# Mutating a minibinder against lipoprotein signal peptidase

The target is lipoprotein signal peptidase from Gammaproteobacteria.

Target sequence: MPNIQFFSNLFDIMQERKKTSQLSWLWLSAFIIVLDYLSKWWMTLWLDKTRIVSVFPCLNFILTHNFGAAFSFLGQASGWQRWVFSAISGIVSIYLIRLLYRGGLNNGVACAVSLILGGAIGNLYDRLSLGYVIDFIDFCLGYWHFATFNLADTAISIGAVLWIVSSYKHDKK

Starting binder: PSPEFRALRAFIQSLKDGIFEMLRQDHDAYVEAGNRPPPDHMRMKQAMTIMMELDALLLVVNHMEAEAKAAE

The two are predicted to dock like this:
Amino acid sequence: MPNIQFFSNLFDIMQERKKTSQLSWLWLSAFIIVLDYLSKWWMTLWLDKTRIVSVFPCLNFILTHNFGAAFSFLGQASGWQRWVFSAISGIVSIYLIRLLYRGGLNNGVACAVSLILGGAIGNLYDRLSLGYVIDFIDFCLGYWHFATFNLADTAISIGAVLWIVSSYKHDKK
Amino acid sequence: PSPEFRALRAFIQSLKDGIFEMLRQDHDAYVEAGNRPPPDHMRMKQAMTIMMELDALLLVVNHMEAEAKAAE
Repeated sequence: MPNIQFFSNLFDIMQERKKTSQLSWLWLSAFIIVLDYLSKWWMTLWLDKTRIVSVFPCLNFILTHNFGAAFSFLGQASGWQRWVFSAISGIVSIYLIRLLYRGGLNNGVACAVSLILGGAIGNLYDRLSLGYVIDFIDFCLGYWHFATFNLADTAISIGAVLWIVSSYKHDKK
Repeated sequence: PSPEFRALRAFIQSLKDGIFEMLRQDHDAYVEAGNRPPPDHMRMKQAMTIMMELDALLLVVNHMEAEAKAAE
């Protein structure tokens, strides 16, 4: 039969997990998901497929649909790429939610996890519902236009950098 | 569980390697055409965006694998 010490330890563990949970960071992920959806919806209405809008030097708005044609190197044309990305993103998203549930992350890493999660879900929604990801930001370095992306991609990239930086600063303190 | 994360990491890496090879072939075609813009300019930009997303996903999967090994 369990003794009083066993129940006390179990209760402390349960309370410690609840108190250290970082699931409140999911509000940031939800905010990113909403912003990503609204920006894609508004840009689809505002930008005809042929319109290019120059906002600043090296920052243009142009509507594109990313079907994952980069995977065509295997000679496939069926659009299976959406399902591969969806599976990977789903697995990663579940893991990131579990990280926030377990807690113990410094605030920089928790923010990074939440940004990556929000962006990953934003792109996942497009892949599952449309079969492609909506991209509308064209960015250059000098005269080189290297990518067209969206808010979800921006959140993912900022989150990845923030995770690396926050882990490095924590180790150096 | 550790074999699953190692397989996932290897699969993502193989996708990145395939995309990189395709981009290298596009660059070689660009050079052969006298450094003129390639006909499939949008494909290169989309591939770069996908590579950036895969790198971030790989960062997360590397963390998964490290955590699973530490739990052994």

All structures and effects on binding described here are computed, and none has been measured.

## The two helices and target F71 and F85

Design 1, M52V + L54Q in helix 2, is a poorer predicted binder than the starting design, our first reference. V52 still grazes target S157 but no longer reaches F146. Q54 lies against target F85 as leucine did, though a polar amide may suit that aromatic surface less well.

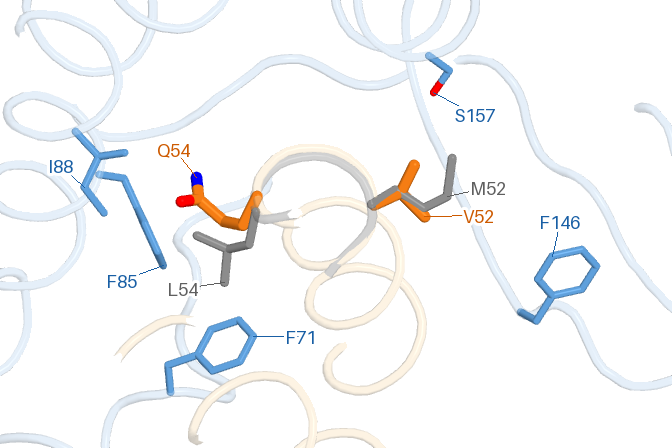
L54Q and M52V near target F85, F146 and S157, with old side chains gray, new ones orange and target residues blue. The close-ups each come from a single predicted structure, whose polar contacts are dashed; only those that persist from model to model count as bonds in the text.

With I19V + E67I, design 2 is neither a better nor a poorer predicted binder, and the reference stays. In helix 1, the smaller valine preserves contact with target A70 and F71. In helix 2, I67 gives up a hydrogen bond to target Y95 and a salt bridge to R102. New contacts elsewhere, including with target H145, may compensate.

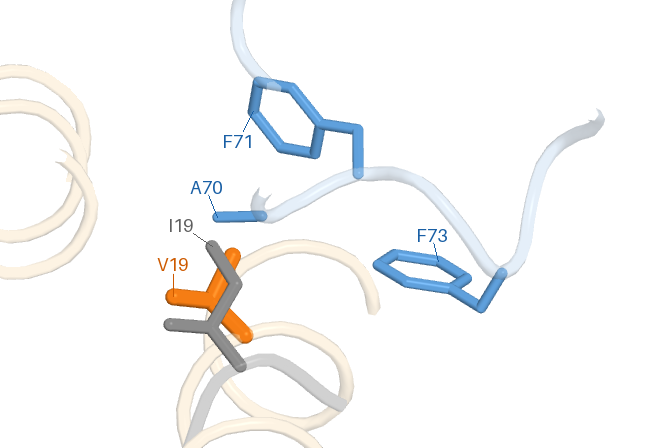
I19V beside target A70, F71 and F73.

L15D + E53L makes design 3 a far poorer predicted binder. It yields no reliable pose, so only the old contacts offer clues. Aspartate puts a charge where L15, in helix 1, met target F71, while leucine cannot form the salt bridge from E53, in helix 2, to target R127.

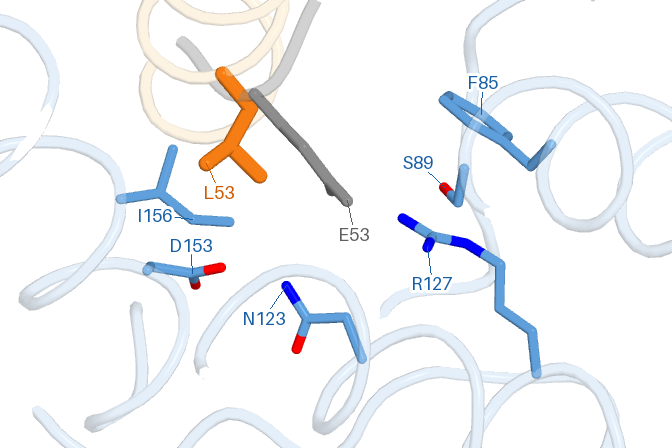
E53L among target F85, N123, R127 and D153.

Design 4, I19G + L54R, is also a far poorer predicted binder, with no dependable placement on the target. Glycine removes the side chain that covered target A70 and F71 and tends to destabilize helices. Arginine brings charge to the site facing target F85. Either could be responsible.

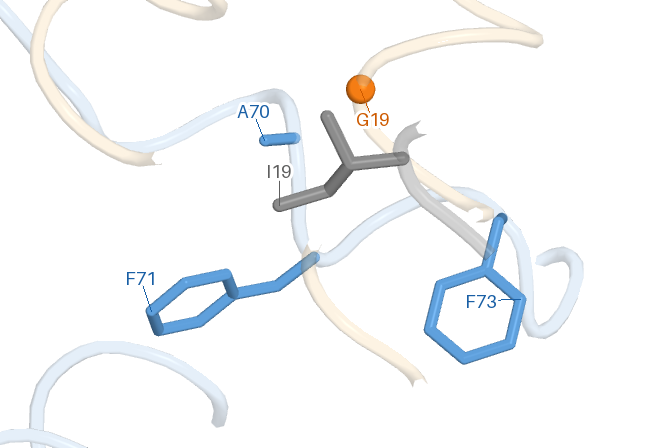
I19G next to target A70, F71 and F73.

## The polar patch and the target helix around S89

H41Y + I50R, both in helix 2, gives a better predicted binder in design 5, which becomes the reference. Y41 rests against target H145, which histidine only brushed. R50 retains isoleucine's contacts with target N66, G68 and F85, loses F71, and adds salt bridges to D135 and D153. Those acids plausibly offset the nearby positive charge of target R127, although the tyrosine may share the credit.

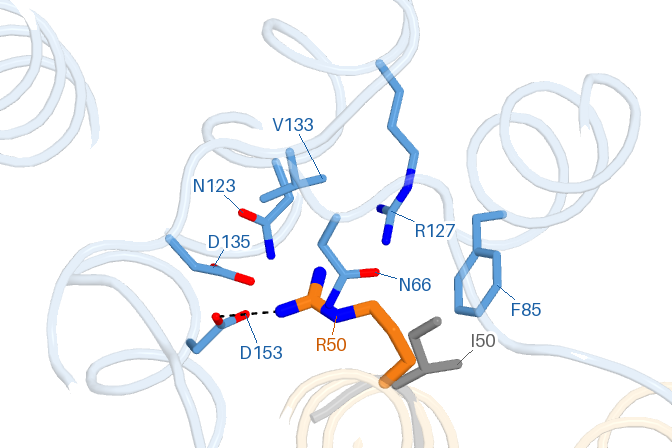
I50R with target N66, F85, R127, D135 and D153.

Design 6 adds M22K + L57H and is a better predicted binder again, so both mutations are carried forward. In helix 1, K22 extends methionine's contact with target A70 to F71 and S72, and the backbone of binder G18 gains a hydrogen bond to S72. In helix 2, H57 keeps leucine's packing against target I88 and V92 and hydrogen-bonds to S89. Histidine seems suited to a greasy surface interrupted by a hydroxyl.

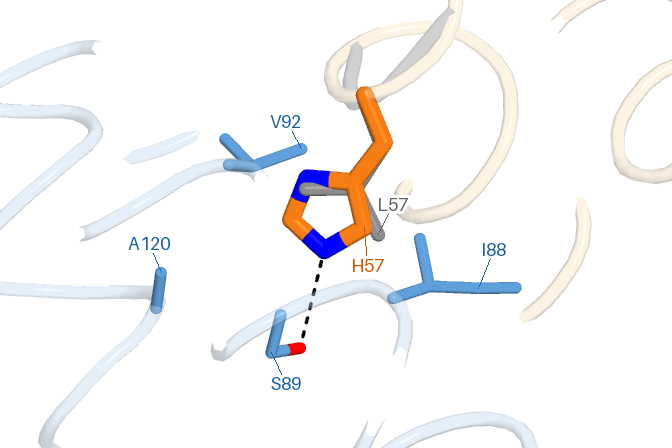
L57H facing target I88, S89, V92 and A120.

Design 7, F11L + V60L, is a poorer predicted binder than this reference. L11, in helix 1, touches target I88 as well as V84. L60, in helix 2, stays against target V92, L96 and I116 but trades Y95 for W163. The binder's G18 bond to target S72 disappears, so the changed hydrophobic shapes may disturb how the helices sit.

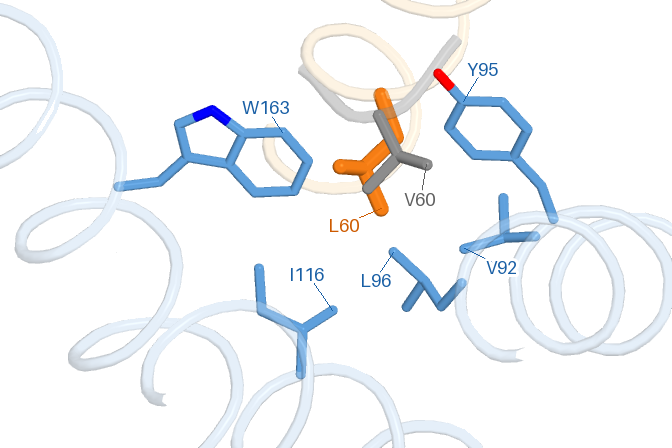
V60L amid target V92, Y95, L96, I116 and W163.

## The target loop around F71 and the strands around H145

A poorer predicted binder results from K22R + M48Y in design 8. Arginine keeps the charge but only skims target A70, losing F71 and S72. In helix 2, Y48 packs against target F146, which methionine hardly reached, while binder K45 loses its hydrogen bond to target H145. The added aromatic contact apparently cannot make up for the losses.

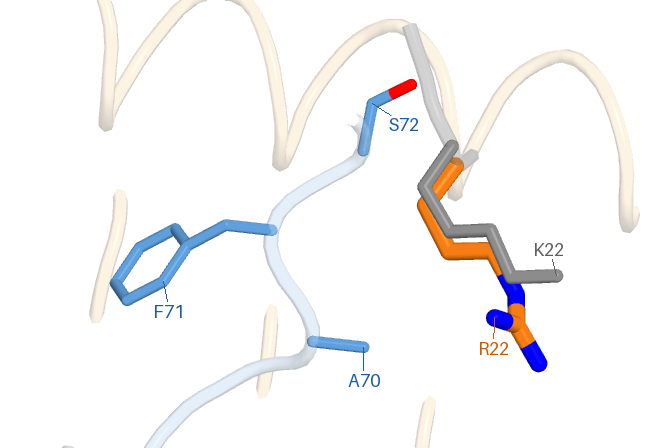
K22R by target A70, F71 and S72.

Design 9 swaps two basic residues in helix 2, K45R + R50K, and is a far poorer predicted binder. R45 keeps the salt bridge to target D138 but packs less widely along H145 to T148. K50 loses the bridges to target D135 and D153 while remaining near the like-charged R127. This suggests that side-chain length and shape matter even when charge is conserved.

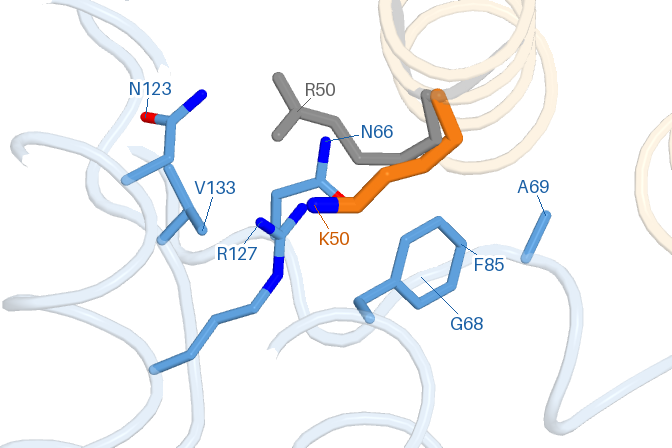
R50K near target N66, G68, F85 and R127.

Q46N + M48I, also in helix 2, leaves design 10 a poorer predicted binder. Asparagine, one carbon shorter than glutamine, keeps the contacts with target N66 but loses the hydrogen bond to the H65 backbone, probably for lack of reach. I48 makes only glancing contact with target F146.

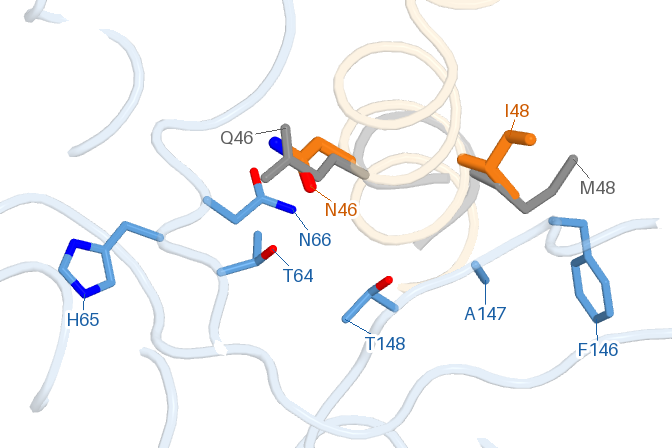
Q46N and M48I alongside target H65, N66, F146 and A147.

## The target's V84 to V92 face and the adjoining loop

Design 11, Y41K + L54F, is a far poorer predicted binder. K41 still touches target H145, and F54 reaches target I88 in addition to F85, so these contacts do not explain the drop. Helix 1 loses contacts with target A69 and S72, perhaps because the larger ring displaces it.

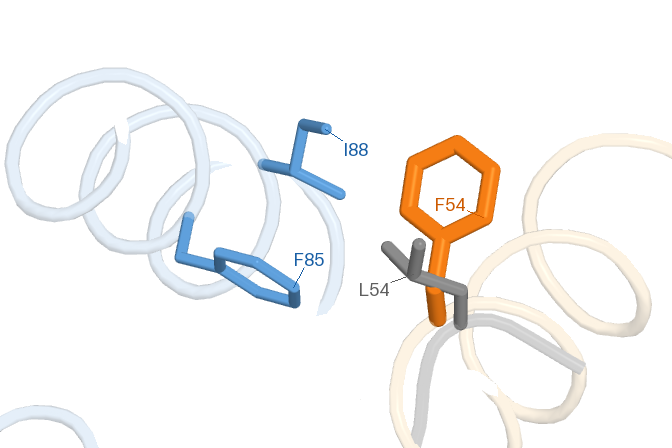
L54F against target F85 and I88.

Combining F11L + A47I produces a poorer predicted binder in design 12. L11 again adds target I88, and I47, in helix 2, presses on target A69, which alanine scarcely met. However, binder G18 and E21 lose target S72, and K22 loses A70. Extra bulk beside this loop may crowd it, although F11L is common to this design and design 7.

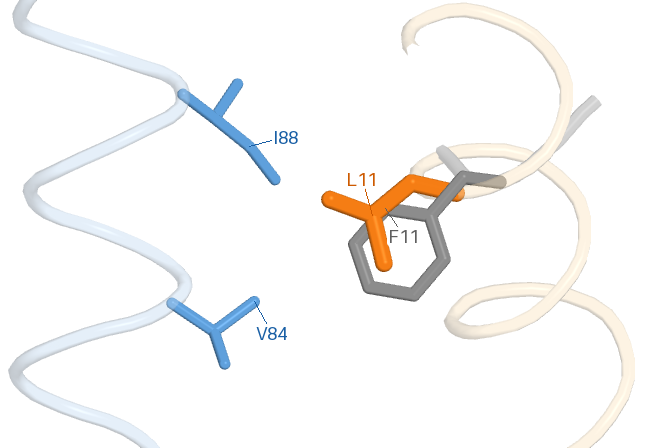
F11L near target V84 and I88.

As a predicted binder, design 13, K22D + H57Y, is about level with the reference, which is retained. Despite the reversed charge, D22 stays on target F71 and S72 and forms hydrogen bonds to both. Y57 loses the hydrogen bond to target S89 but packs against it and reaches A120. Neither a positive charge at 22 nor that bond appears essential, though the mutations could offset each other.

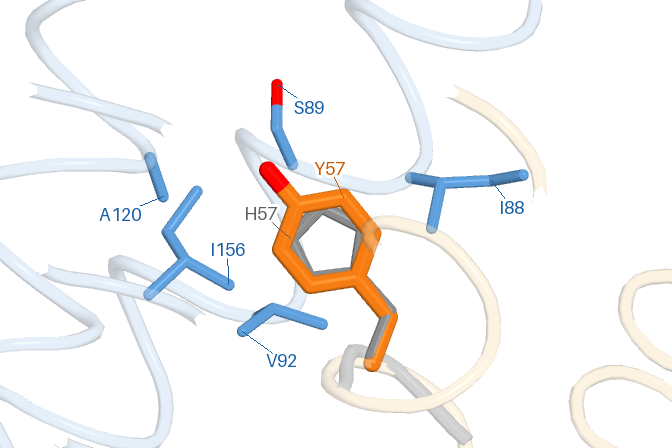
H57Y among target I88, S89, V92 and A120.

Design 14, K22I + A47I, is a poorer predicted binder. I22 contacts target F73 instead of A70, F71 and S72, while I47 again meets target A69. As in design 12, binder G18 and E21 let go of target S72, which is consistent with crowding at position 47 but does not prove it.

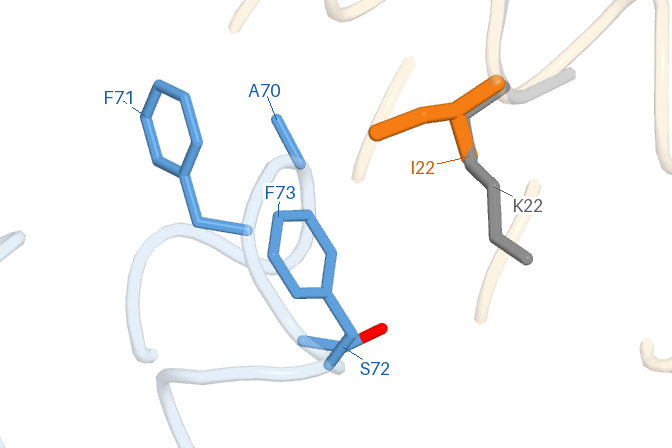
K22I with target A70, F71, S72 and F73.

With M42E + L54P in helix 2, design 15 is a far poorer predicted binder and has no trustworthy pose. Glutamate places a charge where methionine lay on target T64 and T148. Proline replaces the leucine facing target F85 and, lacking a backbone NH, probably disrupts the helix.

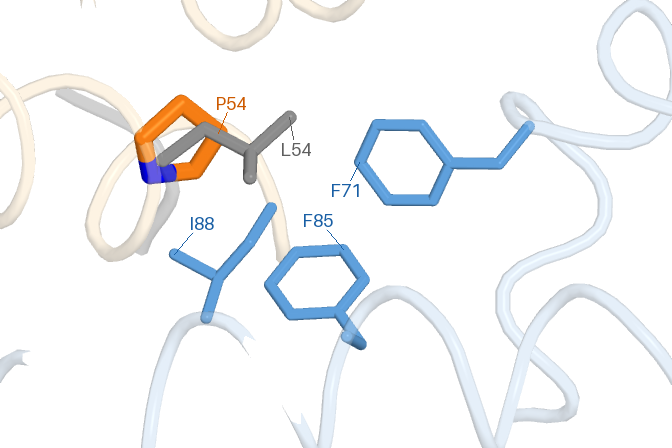
L54P near target F71, F85 and I88.

K22M + D55E makes design 16 a far better predicted binder and the new reference. The pose shifts: M22 lies on target Q81, V84 and F85, away from the loop that lysine touched. Binder F11 and L15 move to target I91, and I19 to I88, giving helix 1 a largely hydrophobic surface that plausibly suits methionine. Position 55, in helix 2, has no stable target contact before or after. The starting design had M22 without this pose, so methionine alone does not explain the gain.

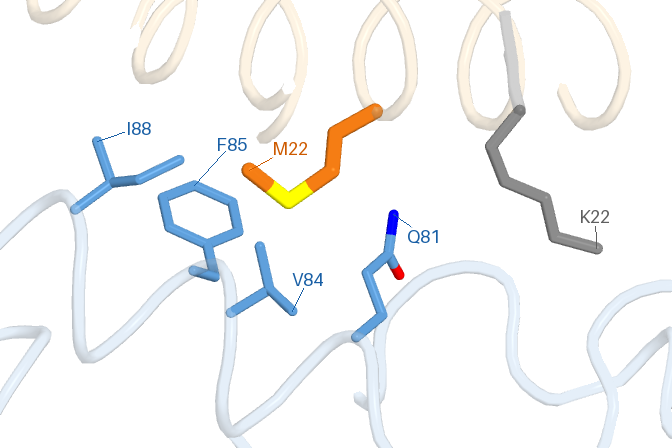
K22M with target Q81, V84, F85 and I88, the old binder overlaid on the new pose.

## The complex as a whole

Design 16 is the best overall and a far better predicted binder than the start, with a confidently modelled interface. It carries H41Y + I50R + D55E + L57H.

Final binder: PSPEFRALRAFIQSLKDGIFEMLRQDHDAYVEAGNRPPPDYMRMKQAMTRMMELEAHLLVVNHMEAEAKAAE

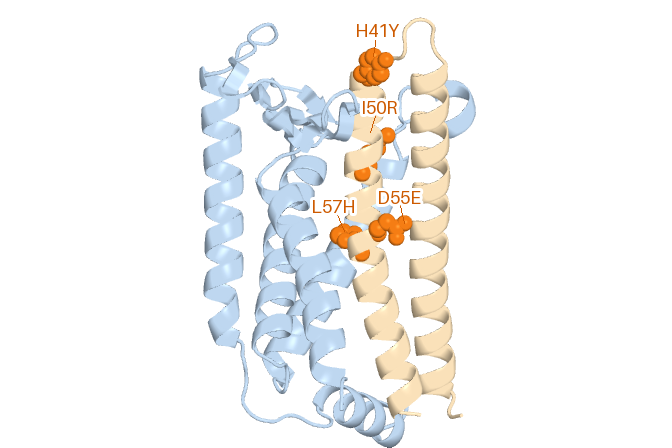
The final complex, with the target pale blue, the binder pale orange and side chains that differ from the start as orange spheres.

## What the target wants

Because mutations came in pairs, individual preferences are inferences. In helix 1, the predictions favor hydrophobic side chains at 11, 15, 19 and 22, along the target's V84 to I91 face. In helix 2, they favor leucine at 54 against target F85, a ring such as histidine or tyrosine at 57 near S89, and valine at 60 against V92 and Y95.

On the polar side, they favor binder Y41 on target H145, K45 paired with D138, Q46 reaching the H65 backbone, and E53 paired with R127. Arginine is favored at 50, although in the final pose it hydrogen-bonds to target N66 instead of forming its earlier salt bridges.

The predictions argue against charge at 15 or 54, glycine at 19, proline at 54, added bulk at 47 or 54, and exchanging lysine and arginine at 45 and 50.